# Fitting a helical minibinder to a phage head closure protein

How can two helices grip a surface where acidic side chains lie among exposed hydrophobic ones? Covering a greasy group is usually favorable, but pulling water away from a charge has a cost, and a binder here must negotiate both. Our target is a phage head closure protein from Eubacteriales, and our binder has 72 residues.

Target sequence: MWDEVIELGNYIETIVHGEVIQTLEWTTIFANKKSVRQSEFYEARNLGLKPELVFEVHSFEFNNNEKIRFPIGVNGKEYDIIRAYDKGEKTELTVTSFTGGEV

Starting binder: SERRRRLMEAGRRYFREQGARFDRLAADYEEAVESGASEREIRVLGRVLARLLRQMVRSLANFARALEEFDQ

In silico complex, binder last:
Amino acid sequence: MWDEVIELGNYIETIVHGEVIQTLEWTTIFANKKSVRQSEFYEARNLGLKPELVFEVHSFEFNNNEKIRFPIGVNGKEYDIIRAYDKGEKTELTVTSFTGGEV
Amino acid sequence: SERRRRLMEAGRRYFREQGARFDRLAADYEEAVESGASEREIRVLGRVLARLLRQMVRSLANFARALEEFDQ
């Protein structure tokens, strides 16, 4: 029921003091929050990933974004998008907060 | 009806935001050229603009498809 609000994150290039840097840009969208299917969970675990949630979004709003923040805002939890499953008008995004590089 | 309303609300917001991004980047590009910025800086701005435009084309096509699904 499209009642969740999440942020999709992209790294974009910007110019700061004459230098090219990457910054993370957030876009707020509506989504459906879903649980990870059992088969998807085990498949991701075999790759060393820990899927936590699935967010279903309108496909037109998804442009190979790398991150999700939920809840929204600076105090929200950041997730990496580890799978995007295109279902036509909708896309399912499987996310994890554990990337193995976190300290 | 509710689904149609939500889709249009999302589309209007999304494309407004993308339009604003284009306006800002286009202004940066024009200012860089006018002020004599380095070729490297102008090329970066051009790449960012091109990427945004390609993303908008994809989003427009998908939005049009979503509208068609309501018409069956």

Every structure and outcome here is a computed prediction, untested by experiment. Mutations are always in the binder, and each design is built from and compared with the best design so far.

## 1. A10S

Problem: Ala10, in the binder's first helix, rests against target Phe60. Is A10S likely to make the binder stickier?

Solution: No, it is predicted to be less sticky, and Ala10 stays. No reliable binding arrangement emerges. Perhaps a hydroxyl is poorly accommodated against the aromatic ring.

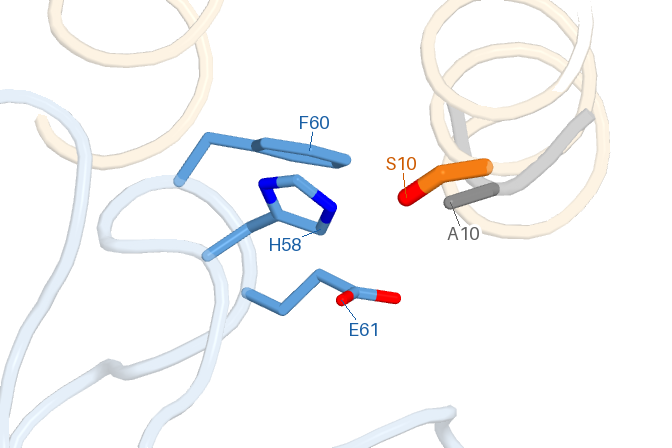
A10S overlaid on the earlier pose, with the old side chain gray, the new one orange, and target His58, Phe60 and Glu61 blue. Dashes in these pictures mark polar contacts in a single prediction; a bond that most other predictions lack is treated as absent in the text.

## 2. S59Y

Problem: Binder Ser59, in the second helix, hydrogen-bonds to the target's Asn63 and Phe60 backbone. Is binding weaker or stronger with S59Y?

Solution: Much weaker, by prediction, so serine stays. The binder's placement becomes uncertain. Tyrosine also has a hydroxyl, but probably needs more room than this close approach allows.

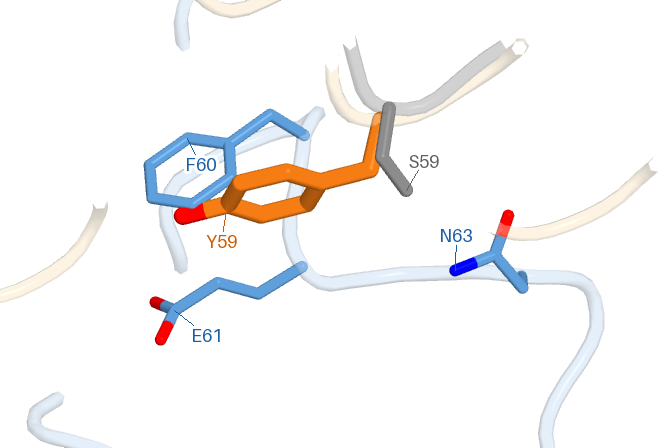
S59Y overlaid on the earlier pose, beside target Phe60, Glu61 and Asn63.

## 3. E41N

Problem: Glu41, early in the second helix, lies against target Ile15. Should E41N be avoided?

Solution: Yes, predicted binding drops sharply, and we keep glutamate. Shorter asparagine might not reach the isoleucine, though without a trustworthy pose the size of the loss is unexplained.

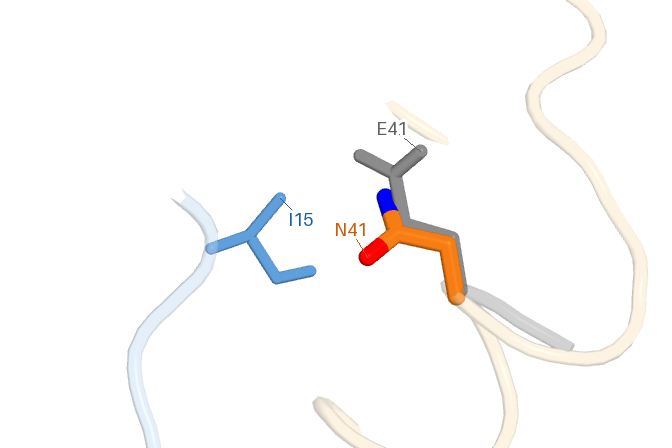
E41N overlaid on the earlier pose, beside target Ile15.

## 4. V48Y and R58L

Problem: In the second helix, Val48 touches target Glu13, while Arg58 hydrogen-bonds to the target's Asn63 and Phe62 backbone. Do V48Y and R58L render the binder less effective?

Solution: Yes, modelled binding falls, and neither is kept. The complex is left uncertain. Added bulk or lost hydrogen bonds could be responsible, and we cannot separate them.

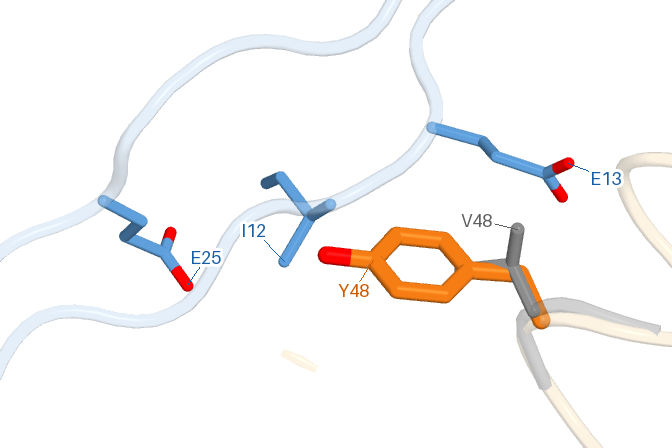
V48Y overlaid on the earlier pose, near target Ile12, Glu13 and Glu25.

## 5. F63I

Problem: Phe63, in the second helix, meets target Phe60. Would we expect a stickier binder from F63I?

Solution: No, we expect a far less sticky one, so Phe63 remains. No dependable pose is found. Isoleucine is hydrophobic too, which suggests that the ring's shape or reach matters.

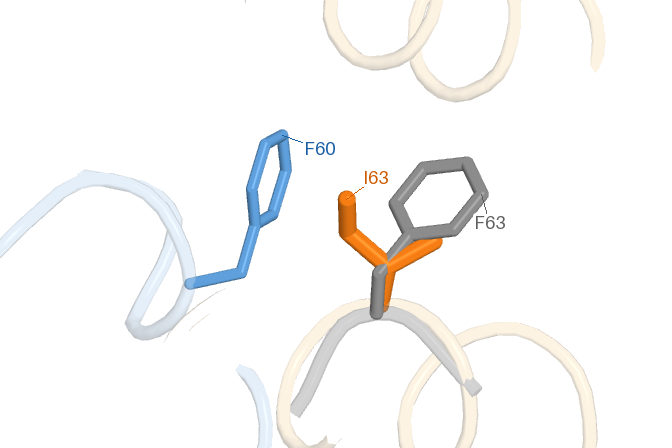
F63I overlaid on the earlier pose, beside target Phe60.

## 6. R47Y

Problem: Arg47, in the second helix, forms a salt bridge with target Glu13. Weaker or stronger with R47Y?

Solution: Weaker in the prediction, and arginine stays. The new contacts are uncertain, but neutral tyrosine cannot replace the charge pairing, a plausible cause.

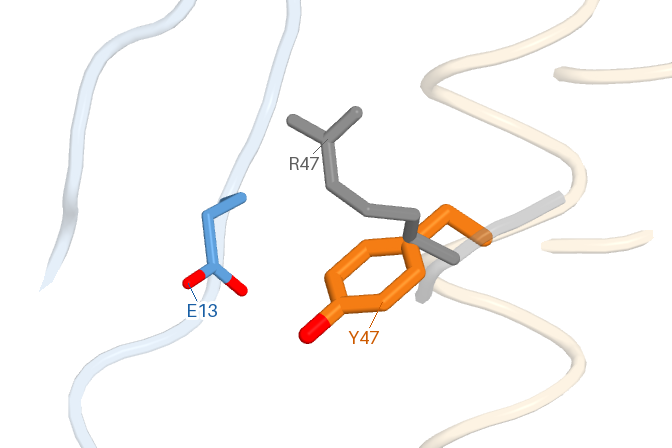
R47Y with target Glu13.

## 7. R13E and R40T

Problem: Binder Arg13, in the first helix, pairs with target Glu61 and hydrogen-bonds to the backbone of target Thr28. Arg40, in the second, grazes target Val20. Should we avoid combining R13E and R40T?

Solution: Yes, computed binding falls steeply, and both are dropped. No convincing pose remains. Removing two positive charges and adding a negative one may suit this acidic target poorly, but neither mutation can be blamed alone.

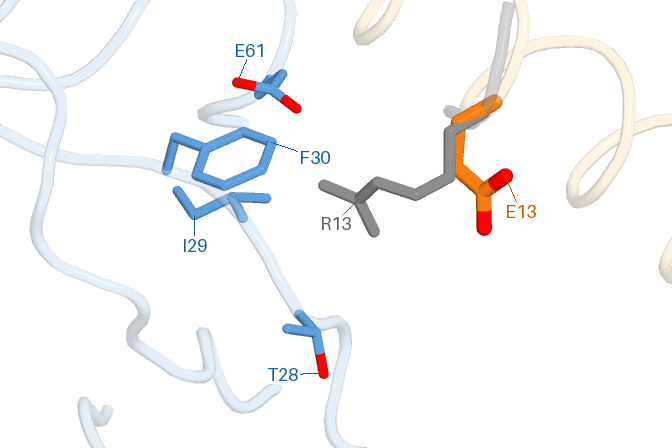
R13E overlaid on the earlier pose, near target Thr28, Ile29, Phe30 and Glu61.

## 8. Y14H

Problem: Tyr14, in the first helix, lies against the target's Phe60 and Glu61 and hydrogen-bonds to its Asn63. Does Y14H make the binder less effective?

Solution: Yes, it is predicted to bind less well, so tyrosine stays. Its placement is unreliable. The smaller histidine may be unable to supply the packing and the hydrogen bond at once.

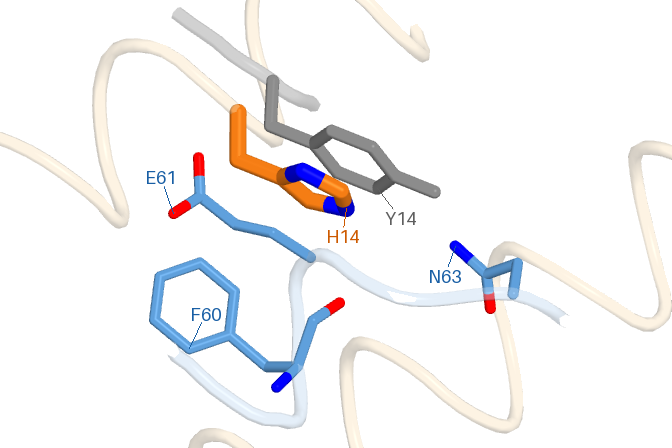
Y14H with target Phe60, Glu61 and Asn63.

## 9. R13T and S59R

Problem: Binder Arg13 engages the target's Thr28 and Glu61, and binder Ser59 its Phe60 and Asn63. Are R13T and S59R likely to add stickiness?

Solution: No, the predicted loss is large, and both are discarded. There is no credible pose to inspect. Crowding at position 59 would agree with S59Y, although R13T may contribute.

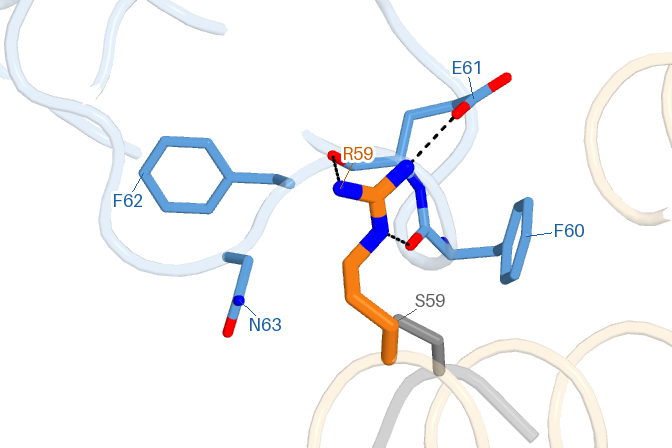
S59R with target Phe60, Glu61, Phe62 and Asn63.

## 10. Y14W and A66K

Problem: Tyr14 contacts the target's Phe60, Glu61 and Asn63, while Ala66, late in the second helix, touches Glu89 in a target loop. Weaker or stronger with Y14W and A66K?

Solution: Far weaker as modelled, so the starting binder is still the best design so far. The arrangement is uncertain. Both side chains grow, and either might fit badly, whatever attraction lysine offers the glutamate.

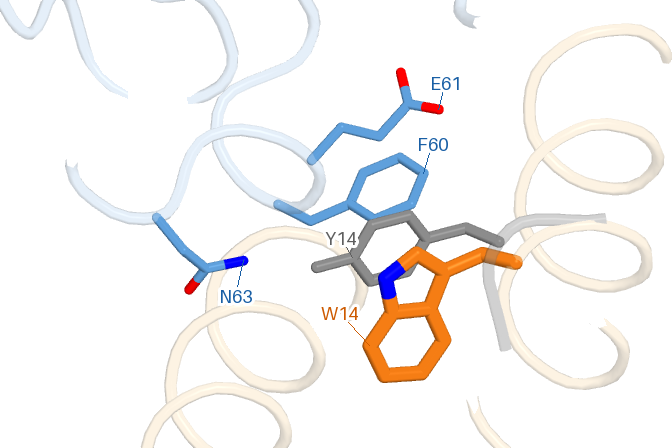
Y14W overlaid on the earlier pose, near target Phe60, Glu61 and Asn63.

## 11. R40L

Problem: Arg40 makes only glancing contact with target Val20. Should R40L be avoided?

Solution: No, it boosts predicted binding, and we carry it forward. Leu40 now nestles against that valine. A hydrophobic side chain probably covers this nonpolar part of the target's strands better than a flexible, charged one.

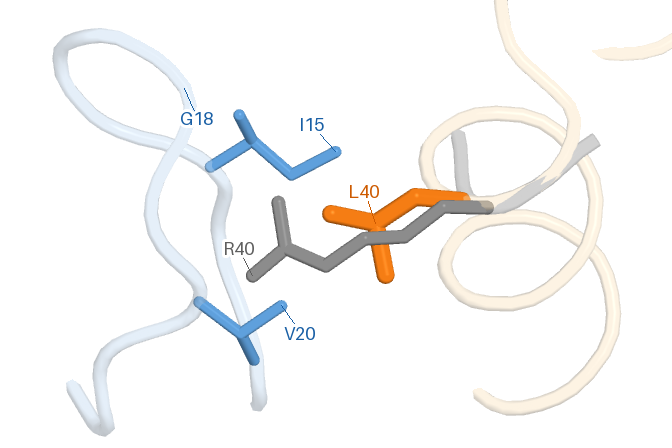
R40L near target Ile15, Gly18 and Val20, with the old binder overlaid on the new pose.

## 12. R13L

Problem: Arg13 has a salt bridge to target Glu61 and a hydrogen bond to the backbone of target Thr28. Does R13L render the binder less effective?

Solution: No, it is predicted to be far more effective, and joins R40L. Leu13 settles against target Phe30. Elsewhere, binder Glu9 also reaches Phe30, binder Glu17 picks up a hydrogen bond to the Thr28 backbone, and binder Ser59 presses on target Phe60, while binder Val44 loses target Val20. Covering an aromatic ring seems worth more here than the salt bridge, perhaps because water competes for exposed charges.

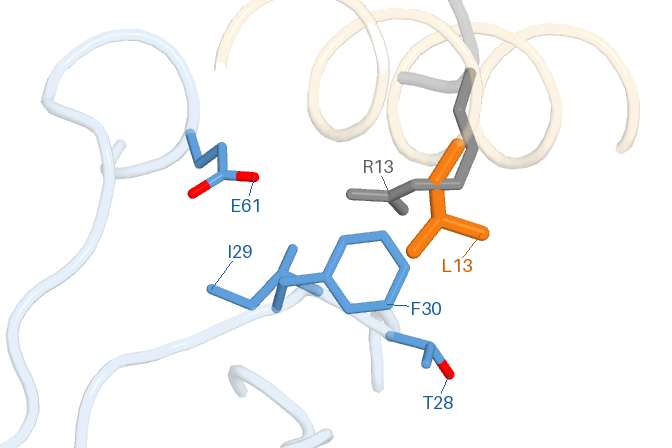
R13L with target Thr28, Ile29, Phe30 and Glu61.

## 13. N62K

Problem: Binder Asn62, in the second helix, leans on target Phe60. Is N62K likely to make the binder stickier?

Solution: Yes, it is predicted to be stickier, and we keep it. Lys62 holds the same contact, while binder Glu9 slips off target Phe30. No new salt bridge appears, so the gain may come from lysine's hydrocarbon stem or from general attraction to an acidic target.

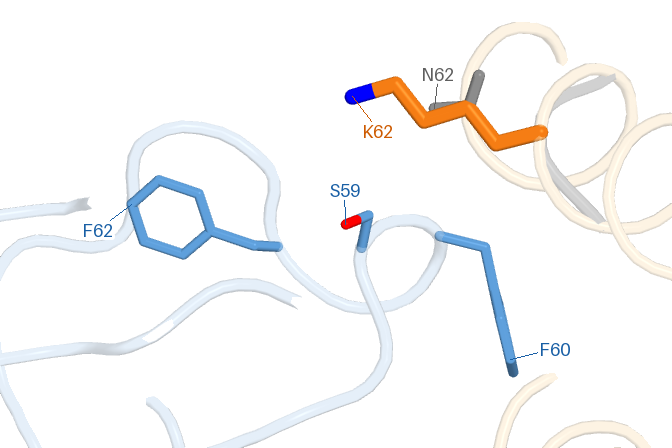
N62K with target Ser59, Phe60 and Phe62.

## 14. V48R

Problem: Val48 sits against Glu13 on a target strand. Weaker or stronger with V48R?

Solution: Neither. Computed binding is about the same, and valine stays. Arg48 only brushes the target's Ile12, Glu13, Thr14 and Glu25. Binder Glu9 regains target Phe30 and binder Tyr14 reaches target Ile29, without evident benefit. Apparently, placing a positive charge near acids is not enough.

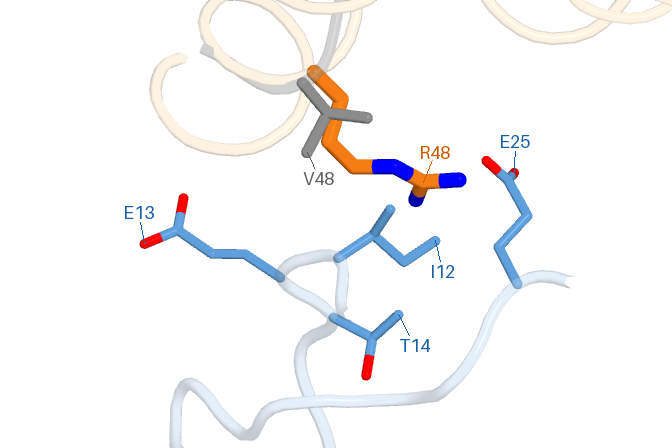
V48R with target Ile12, Glu13, Thr14 and Glu25.

## 15. E69R

Problem: Glu69, near the end of the second helix, lies close to another negative charge, target Glu89. Should we avoid E69R?

Solution: Not necessarily. It is predicted to be about neutral, though it is not kept. Arg69 scarcely reaches the target's glutamate. Water may screen these charges, leaving little repulsion to relieve.

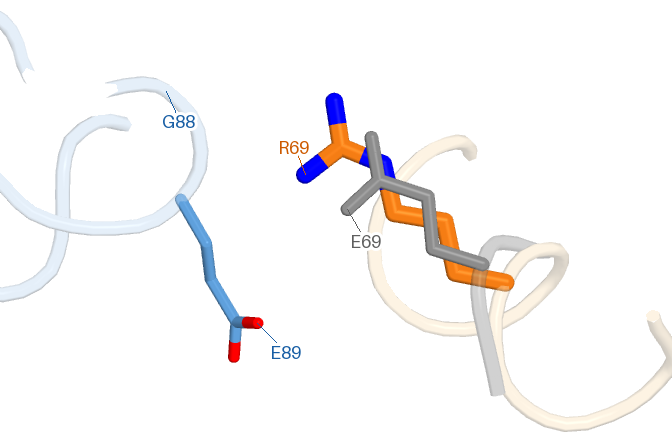
E69R with target Gly88 and Glu89.

## 16. F63L

Problem: Binder Phe63 lies against target Phe60. Does F63L leave the binder less effective?

Solution: Yes, much less in the prediction, so phenylalanine stays. Leu63 still touches the target's ring, so the contacts alone do not explain the loss. Together with F63I, this suggests that branched aliphatic groups substitute poorly for a flat aromatic face here.

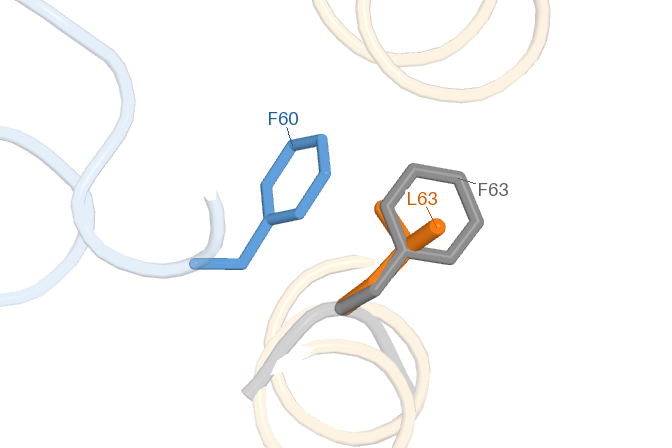
F63L with target Phe60.

## 17. F15Q

Problem: Phe15 reaches target Phe60 from the first helix. Is a stickier binder likely with F15Q?

Solution: No, it is modelled as far less sticky, and we retain Phe15. Gln15 finds no consistent partner on the target, and the binder sits differently. The ring probably helps enclose target Phe60, and may also brace the two helices.

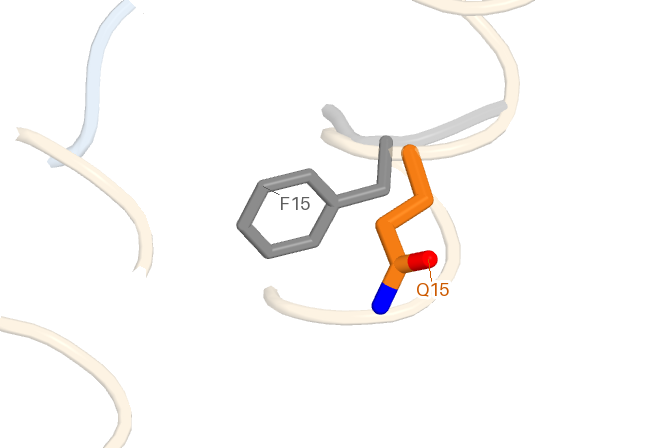
F15Q, with the old binder overlaid on the new pose and no target residue near enough to draw.

## 18. K62E

Problem: Binder Lys62 rests on target Phe60. Is the binder weaker or stronger with K62E?

Solution: Much weaker, by prediction, so lysine stays. The pose changes, with Glu62 touching the target's His58 and Phe60. Lysine outperforms asparagine and glutamate fares badly, which fits a preference for positive charge near this acidic surface.

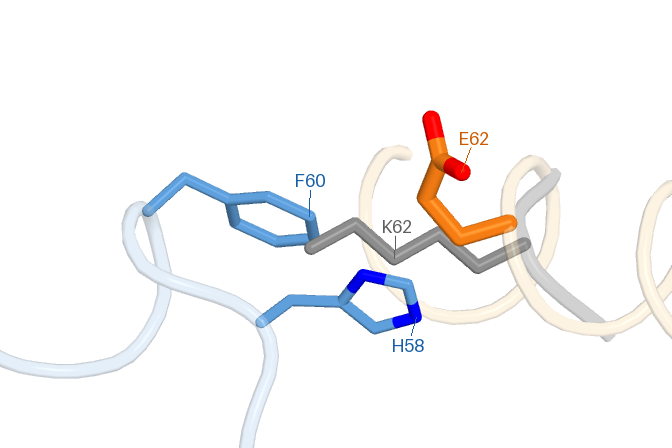
K62E near target His58 and Phe60, with the old binder overlaid on the new pose.

## 19. E9A and E17Q

Problem: In the first helix, Glu9 skims target Phe30 and Glu17 hydrogen-bonds to the backbone of target Thr28. Should the pair E9A and E17Q be avoided?

Solution: No, predicted binding improves, and both are kept. Ala9 still hardly meets Phe30. Gln17 preserves the backbone bond and lies against the target's Thr27 and Thr28, and binder Leu13 gains contact with Thr28 too. Closer packing or shedding two negative charges could explain the gain, but we cannot credit either mutation alone.

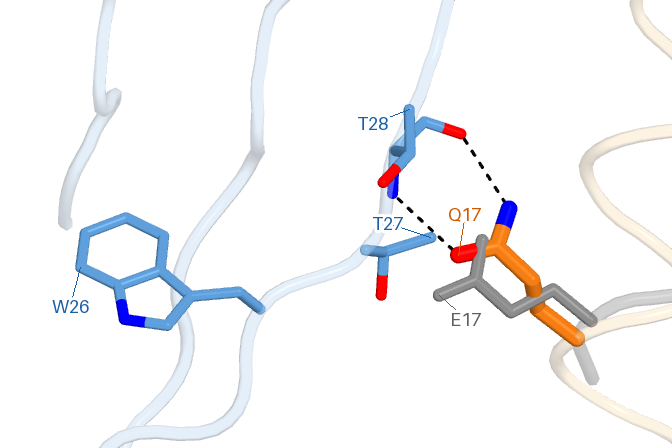
E17Q with target Trp26, Thr27 and Thr28.

## What this target wants

Design 19 is the best overall, carrying E9A, R13L, E17Q, R40L and N62K. Its interface is modelled with confidence, and it is predicted to bind far better than the start.

Final binder: SERRRRLMAAGRLYFRQQGARFDRLAADYEEAVESGASELEIRVLGRVLARLLRQMVRSLAKFARALEEFDQ

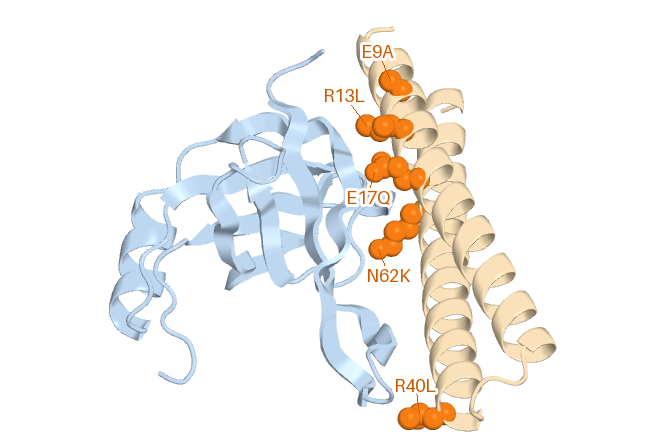
The final complex, with the target pale blue, the binder pale orange, and side chains that differ from the start as orange spheres.

The predictions favor a snug enclosure for target Phe60, built from binder Leu7, Ala10, Tyr14, Phe15, Ser59, Lys62 and Phe63. Within it, they favor small residues at 10 and 59, tyrosine at 14, phenylalanine at 15 and 63, and lysine at 62. Binder Tyr14, Arg58 and Ser59 add hydrogen bonds to target Asn63.

Along the target's strands, they favor leucine at binder position 13, over target Phe30, and at 40, against target Ile15 and Val20. They also favor keeping binder Glu41 and the salt bridge from binder Arg47 to target Glu13, and taking Ala9 and Gln17 together. Arginine at 48 or 69 brings no clear predicted benefit, so positive charge does not help everywhere.

The changes to avoid in the binder, on these predictions, are bulk at 59, aliphatic replacements at 63, an acid at 62, and more polar substitutes at 10, 14 or 15, all of which alter the enclosure around target Phe60.